# Mutating a minibinder against N-acetylglutamate synthase

The target is a GNAT-family N-acetylglutamate synthase from Thermoactinomycetaceae.

Target sequence: MYSVRQANTKDRETIVRLLRQASVSDWGVECHPENFLMVDDCRSHQSVGTVGLEVYGTKGVLRSFVLEKRFRNAKSILELIGVILSHVQRSSLQEIYLITGINPDIFQVFGFEPLDWESLPEEIRSSAQNRNVGPQEGIPMIYRCGNNSSTKIEWDSKKV

Starting binder: MDREIARQRRLIEELRRAGFSSEALYFFEQRLLRAVERSRGDPRVFRREARNLESVIRMLRNQ

Predicted structure:
């Protein structure tokens, strides 16, 4: 069982270690650790992964999702994406973006949908370009928060 | 259409028995409900809309 929390200054060393083990830049961790989420194992209280969440008003960007090596399998990745989204969905954000270089089906099954590079909000596109991330490096995707429509869509098991 | 929905429900139940949390299962179930809604009773549309869930399940079975 896993929990998600916003990182604080005490998490800097752990975040840097996780990012470096995955060969991901640790830029921004020293100055803004609060822009990261920590994923903790509830039983051991050890952090098993981290993801960056950059906030632009009501929009968020997930990036730099890294896990401890023993959790880099499909089941754990899917489980942790679900836990992260459950956490983020409780925030004030209306839209969550990411740019994926891996199989987009992993994110589409959670409700992300692809969008054109030109459709990224300007601040998000500029941030990605400053990190040398463009259309050739990944597919932009959007998740729209605030799923109140689900209260009107009941699963009718009697019709199966 | 009903057989196709039932098949997807069985796949989600397989994931539940494999120990996925309620947090992750919520999204898989929402994806299925969305596929039902978008299909509007057309099984071809449903199969297209449900393809992402099947792709993920195949990925899990191959590990």
């Amino acid at each position: 069982m896993y929990s998600v929390r916003q990182a604080n200054t005490k998490d800097r060393e752990t975040i840097v270690r996780l990012l470096r083990q995955a060969s991901v830049s640790d830029w921004g961790v020293e100055c803004h650790p609060e822009n990261f989420l920590m994923v903790d194992d509830c039983r051991s209280h050890q952090s098993v992964g981290t993801v960056g969440l950059e906030v632009y008003g009501t929009k968020g960007v997930l990036r730099s999702f890294v896990l401890e090596k023993r959790f880099r399998n499909a089941k754990s990745i899917l489980e942790l994406i679900g836990v992260i989204l459950s956490h983020v969905q409780r925030s004030s954000l209306q839209e969550i973006y990411l740019i994926t270089g891996i199989n987009p089906d992993i994110f589409q099954v959670f409700g992300f949908e692809p969008l054109d590079w030109e459709s990224l909000p300007e601040e998000i596109r500029s941030s990605a370009q400053n990190r040398n991330v463009g259309p050739q490096e990944g597919i932009p995707m959007i998740y729209r928060c605030g799923n109140n429509s689900s209260t009107k869509i009941e699963w009718d098991s009697k019709k199966v | 259409m009903d057989r196709e929905i039932a098949r997807q429900r069985r796949l989600i139940e397989e994931l539940r028995r494999a120990g996925f949390s309620s947090e992750a299962l919520y999204f898989f179930e929402q994806r299925l409900l969305r596929a039902v809604e978008r299909s509007r009773g057309d099984p071809r549309v449903f199969r297209r809309e449900a393809r992402n869930l099947e792709s993920v399940i195949r990925m899990l079975r191959n590990q």

All structures here are computed, so every effect on binding is a prediction, not a measurement.

## 1. F20K

If I introduce F20K, does predicted binding go down?

Yes, it drops sharply. Phe20, in a binder loop, rests against the target's Lys75, Leu78 and Glu79, while the lysine mutant finds no reliable placement. A charged, flexible chain is probably a poor substitute for a ring covering leucine.

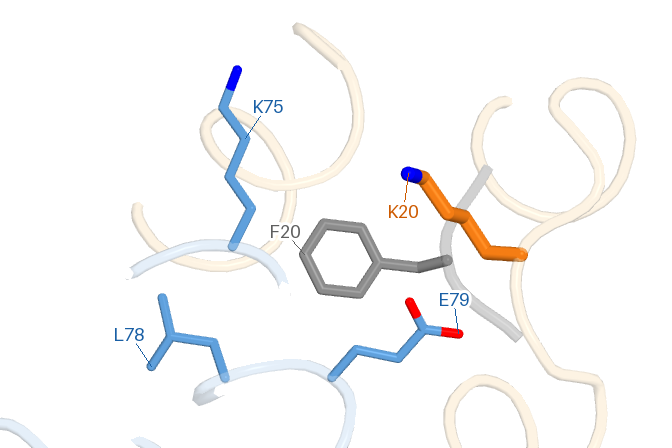
F20K beside target Lys75, Leu78 and Glu79, with the old side chain gray, the new one orange and target residues blue. Only one of the repeated predictions is pictured each time, with dashes for its possible hydrogen bonds; some don't hold up in repeat predictions, and the text doesn't count them.

## 2. R31H

How does the R31H mutant compare with the parent sequence?

It is predicted to bind more tightly and becomes the new parent. Both side chains, in binder helix 2, lie against the target's Val109, and a compact, largely neutral ring may suit that nonpolar neighbor better. The gain comes even though binder Asn52 loses hydrogen bonds to target Asp105 and Gln108, and binder Leu53 loosens from Val109.

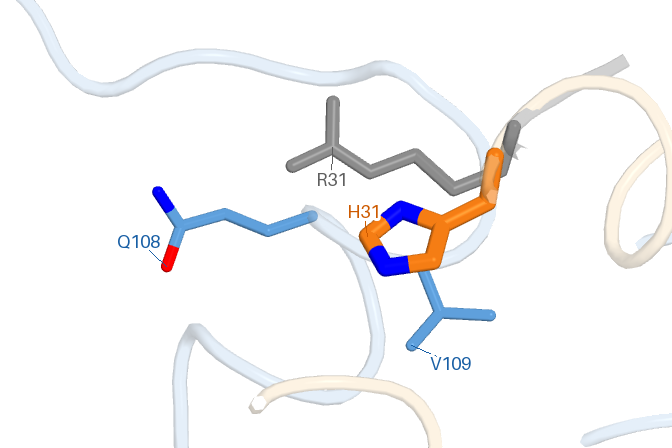
R31H with target Gln108 and Val109.

## 3. Q30I

Does Q30I improve predicted binding over the parent sequence?

No, it declines steeply. Gln30 in binder helix 2 has no stable partner, and isoleucine only grazes the target's Asn148 and Thr151. Binder His31 gains a hydrogen bond to the target's Gln108 backbone, while binder Phe27 leaves target Ser86. These small changes do not explain so large a loss.

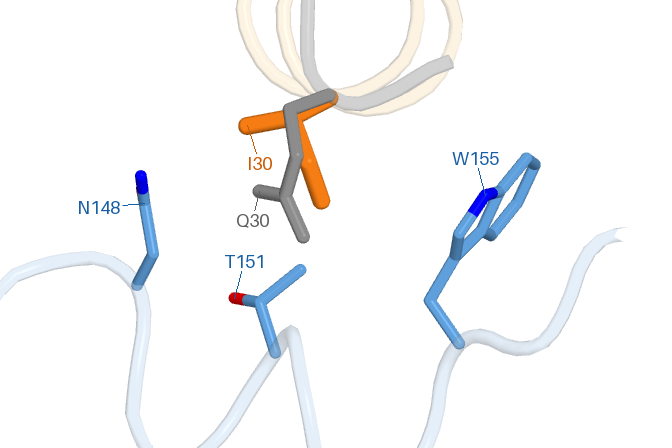
Q30I with target Asn148, Thr151 and Trp155.

## 4. E37Q

Does E37Q lower predicted binding?

No, it holds about steady, and the mutation is not kept. Glu37 in binder helix 2 makes no lasting contact, and glutamine merely brushes the target's Lys152, so this charge seems to matter little.

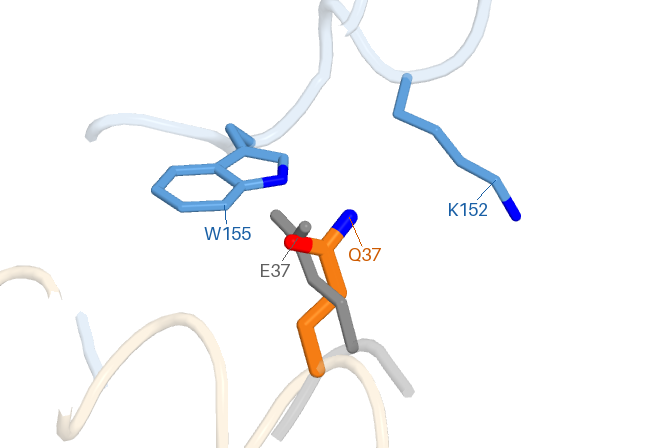
E37Q with target Lys152 and Trp155.

## 5. S21G

How does the S21G mutant bind relative to the parent sequence?

In the model it binds about as well, so serine stays. This binder loop residue hydrogen-bonds to the target's Glu79 through both backbone and side chain, and glycine retains the backbone bond. The hydroxyl may be dispensable, or its loss offset by new packing elsewhere, including binder Glu23 on target Gly82.

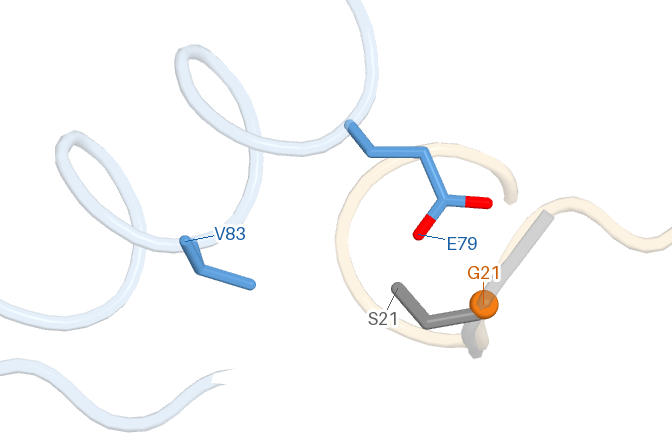
S21G with target Glu79 and Val83.

## 6. E29A

Is predicted binding any better with E29A?

No, it is far worse, and the mutant has no convincing docked position. Glu29 in binder helix 2 has no consistent target partner, so the contacts offer no explanation.

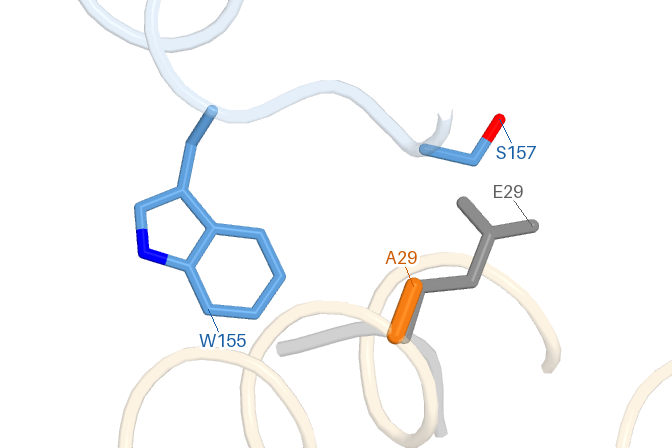
E29A laid onto the parent's pose, with target Trp155 and Ser157.

## 7. L53W

If I introduce L53W, is binding expected to fall?

Yes, it falls heavily. Leu53 in binder helix 3 sits just within reach of the target's Val109, and with tryptophan the complex cannot be modeled reliably. The large indole may simply not fit.

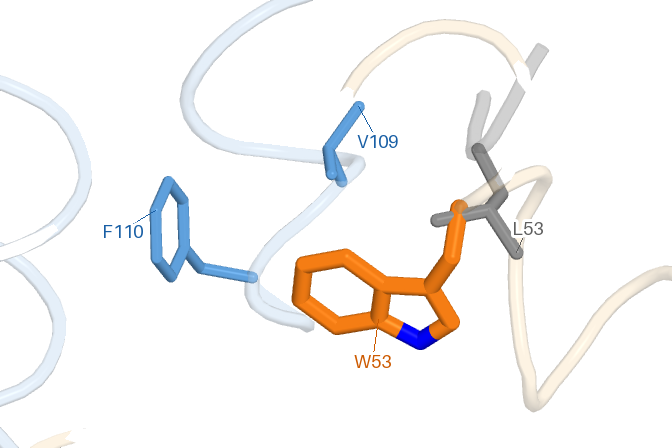
L53W with target Val109 and Phe110.

## 8. F27A

How does the F27A mutant measure up to the parent sequence?

It is predicted to bind much more weakly. Phe27 in binder helix 2 nestles among the target's Gly82, Leu85, Ser86, Gln89, Phe110 and Tyr143, whereas alanine reaches only Phe110. Binder Phe28 and Val56 also lose their hold on target Phe110 and Val109, respectively, suggesting that the ring steadies the surrounding interface.

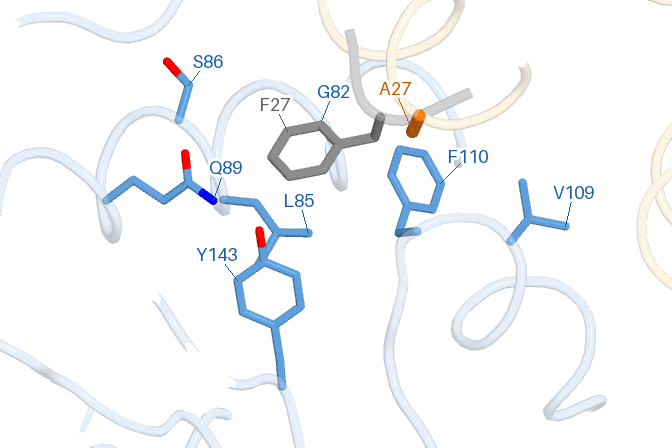
F27A with target Gly82, Leu85, Ser86, Gln89, Phe110 and Tyr143.

## 9. Y26E

Does the Y26E mutant improve on the parent sequence?

No, predicted binding declines greatly. Tyr26 in binder helix 2 leans on the target's Lys152. Glutamate keeps that contact and forms salt bridges with target Arg90 and Lys152, but the binder shifts, pulling its Phe28 and His31 off target Val109. The new charge pairs apparently cannot repay the lost nonpolar packing.

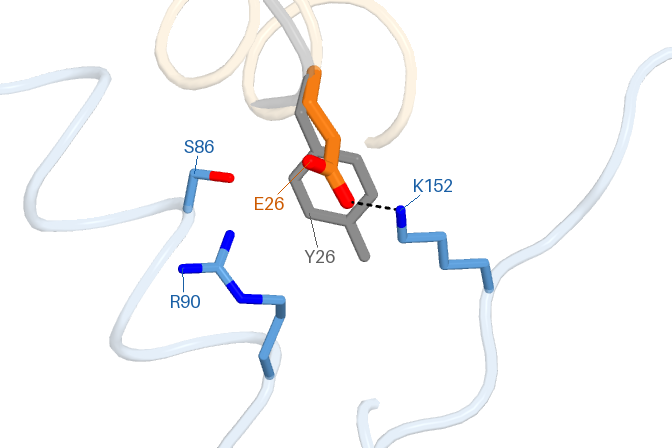
Y26E with target Ser86, Arg90 and Lys152, the old binder laid onto the new pose.

## 10. F27L

Does computed binding go down with F27L?

Yes, it plunges, and no dependable pose emerges. Leucine is hydrophobic, but it probably lacks the reach and flat face that let binder Phe27 span the target from Gly82 to Phe110 and Tyr143.

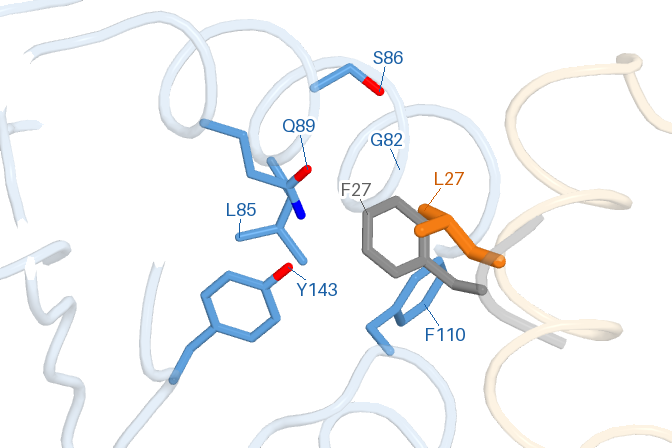
F27L with target Gly82, Leu85, Ser86, Gln89, Phe110 and Tyr143.

## 11. R9Q

How does the R9Q mutant compare with the parent sequence?

Its predicted binding is much the same, and the parent is retained. Arg9 in binder helix 1 touches Val160 at the target's C-terminus. Glutamine instead skims target Ile153, which binder Leu33 now also contacts. The positive charge appears unnecessary.

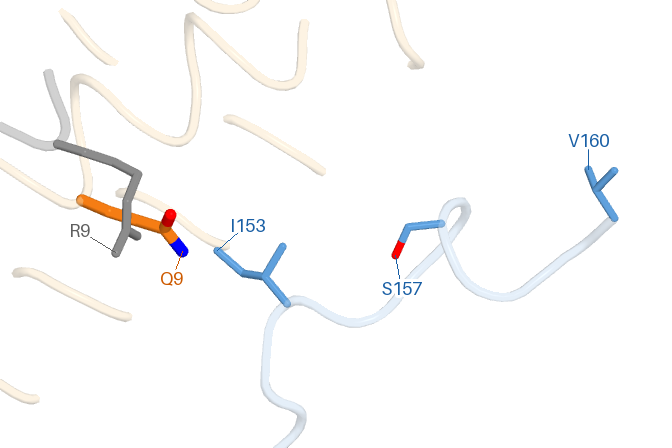
R9Q with target Ile153, Ser157 and Val160.

## 12. N52F

Does N52F give better predicted binding?

No, it declines. Asn52 in binder helix 3 lies against the target's Asp105, whereas phenylalanine reaches target Val109 and Phe110. The binder moves, and its Phe28 and His31 lose Val109, so the new ring seems to displace useful packing.

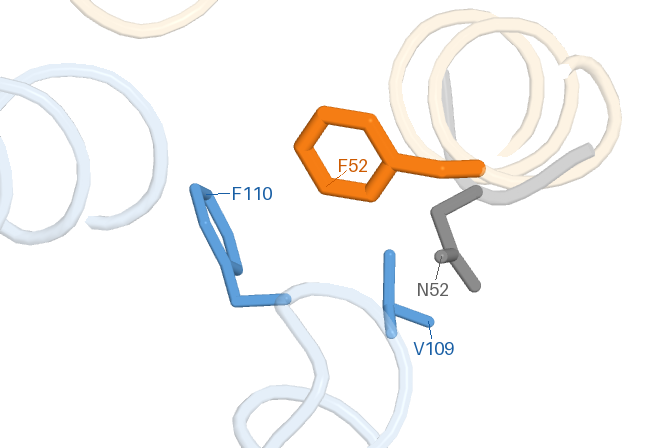
N52F with target Val109 and Phe110, the old binder laid onto the new pose.

## 13. G19Y

If I introduce G19Y, does modeled binding weaken?

Yes, it drops. Gly19 in the binder loop hardly meets the target's Lys75, while tyrosine settles against both Lys75 and Glu79. Although hydrogen bonds form elsewhere, binder Ser21 loses its bonds to Glu79. The loop may need glycine's backbone freedom to sit well.

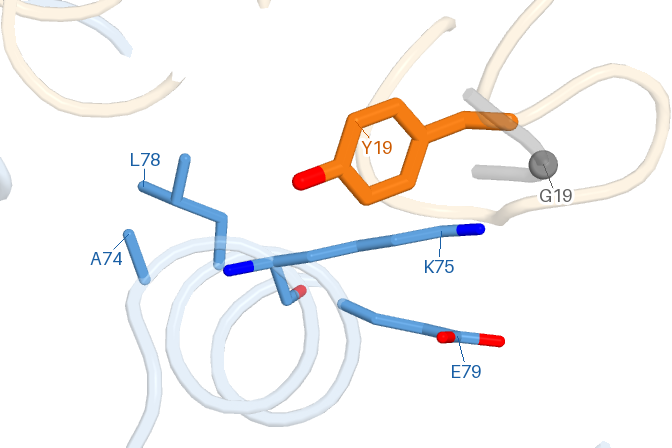
G19Y with target Ala74, Lys75, Leu78 and Glu79.

## 14. F27I

How does the F27I mutant bind next to the parent sequence?

Far more weakly, the model predicts. Isoleucine keeps the target's Gly82, Leu85, Ser86 and Phe110 but misses Gln89 and Tyr143. The pose shifts, and binder Asn52 and Ser55 let go of target Asp105. Together with alanine and leucine, this suggests that the site needs the size and shape of phenylalanine.

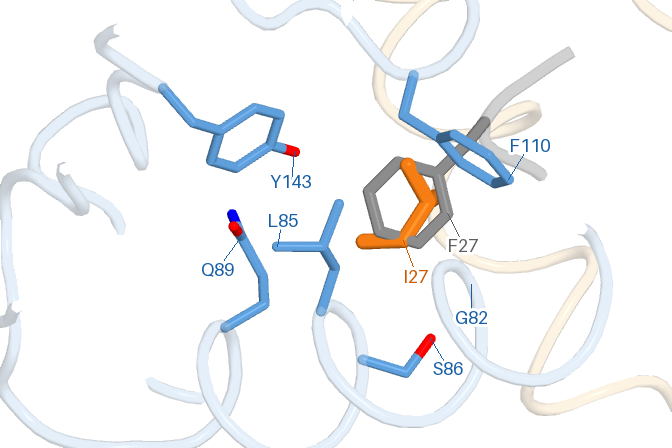
F27I with target Gly82, Leu85, Ser86, Gln89, Phe110 and Tyr143.

## 15. R9K

Is predicted binding improved by R9K?

No, it is roughly on a par, and arginine stays. Lysine lies against the target's Trp155 instead of Val160. As with glutamine, changing partners along this tail makes little difference, which suggests a peripheral role.

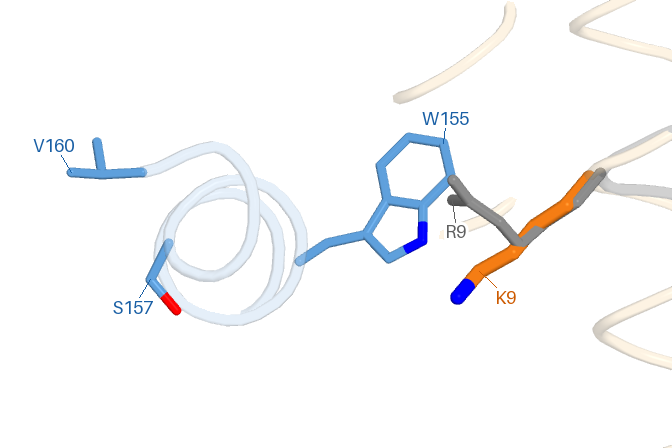
R9K with target Trp155, Ser157 and Val160.

## 16. F20I

Does predicted binding go down with F20I?

Yes, it drops. Isoleucine still meets the target's Lys75 and Leu78 but not Glu79, and binder Ser21 loses its hydrogen bonds to that glutamate. The penalty is milder than with lysine, so nonpolar character probably does part of the job and the ring's breadth the rest.

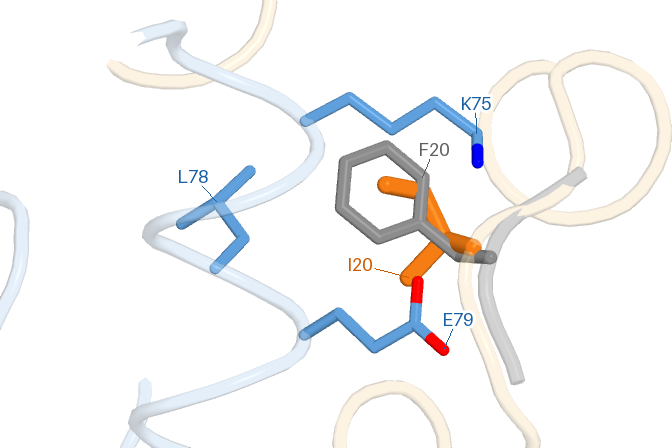
F20I with target Lys75, Leu78 and Glu79.

## 17. Q30L

How does the Q30L mutant fare against the parent sequence?

It is predicted to bind more weakly. Like glutamine, leucine finds no steady partner, and binder Phe27 again parts from target Ser86. Both hydrophobic replacements do worse, hinting at a polar preference that the contacts leave unexplained.

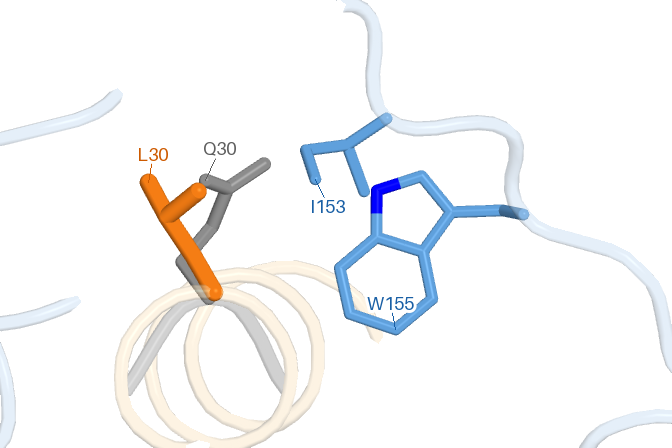
Q30L with target Ile153 and Trp155.

## 18. N52P

Does the N52P mutant improve on the parent sequence?

Yes, predicted binding improves, and the mutation is kept. Proline retains asparagine's contact with the target's Asp105 and adds Gln108 and Val109. Binder Arg51 gains a salt bridge to Asp105 and binder Leu53 returns to Val109, although binder Phe27 loses target Ser86. Proline often disrupts helices, but here its compact ring may seat helix 3 more closely, without the displacement seen with phenylalanine.

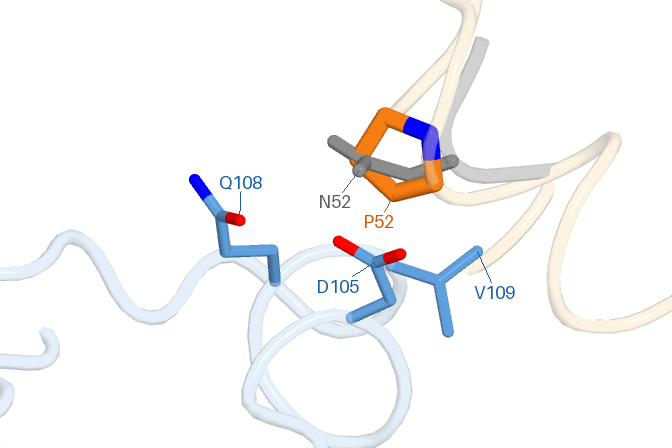
N52P with target Asp105, Gln108 and Val109.

## The resulting design

The best design is R31H/N52P, predicted to bind far better than the starting binder and with a confidently modeled interface.

Final binder: MDREIARQRRLIEELRRAGFSSEALYFFEQHLLRAVERSRGDPRVFRREARPLESVIRMLRNQ

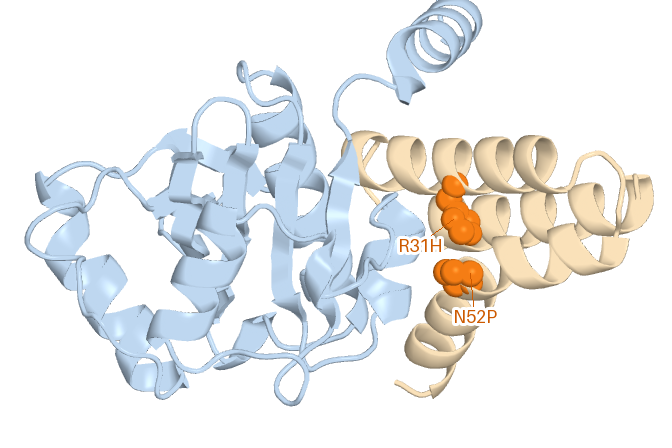
The final complex, with the target pale blue, the binder pale orange and the side chains changed by R31H/N52P as orange spheres.

## What does this target want from a binder?

The predictions favor phenylalanine at binder position 27, against target Gly82, Leu85, Phe110 and Tyr143, and at position 20, against target Lys75, Leu78 and Glu79. They also favor compact rings beside target Val109, namely histidine at 31 and proline at 52.

In the final model, binder Phe28, Leu53, Val56, Met59 and Leu60 complete the nonpolar face over target Leu78, Ile106, Val109 and Phe110. Polar links join binder Ser21 to target Glu79, binder Arg38 to target Glu113, and binder Arg51 and Ser55 to target Asp105. Of these supporting residues, only Ser21 and Leu53 are tested by mutation.

Binder positions 9, 21 and 37 tolerate the substitutions tried. The predictions argue against replacing either key phenylalanine with an aliphatic or charged residue, placing large aromatics at 19, 52 or 53, making position 30 hydrophobic, or swapping Glu29 for alanine. They also discourage gaining salt bridges at the expense of packing on target Val109, as Y26E does.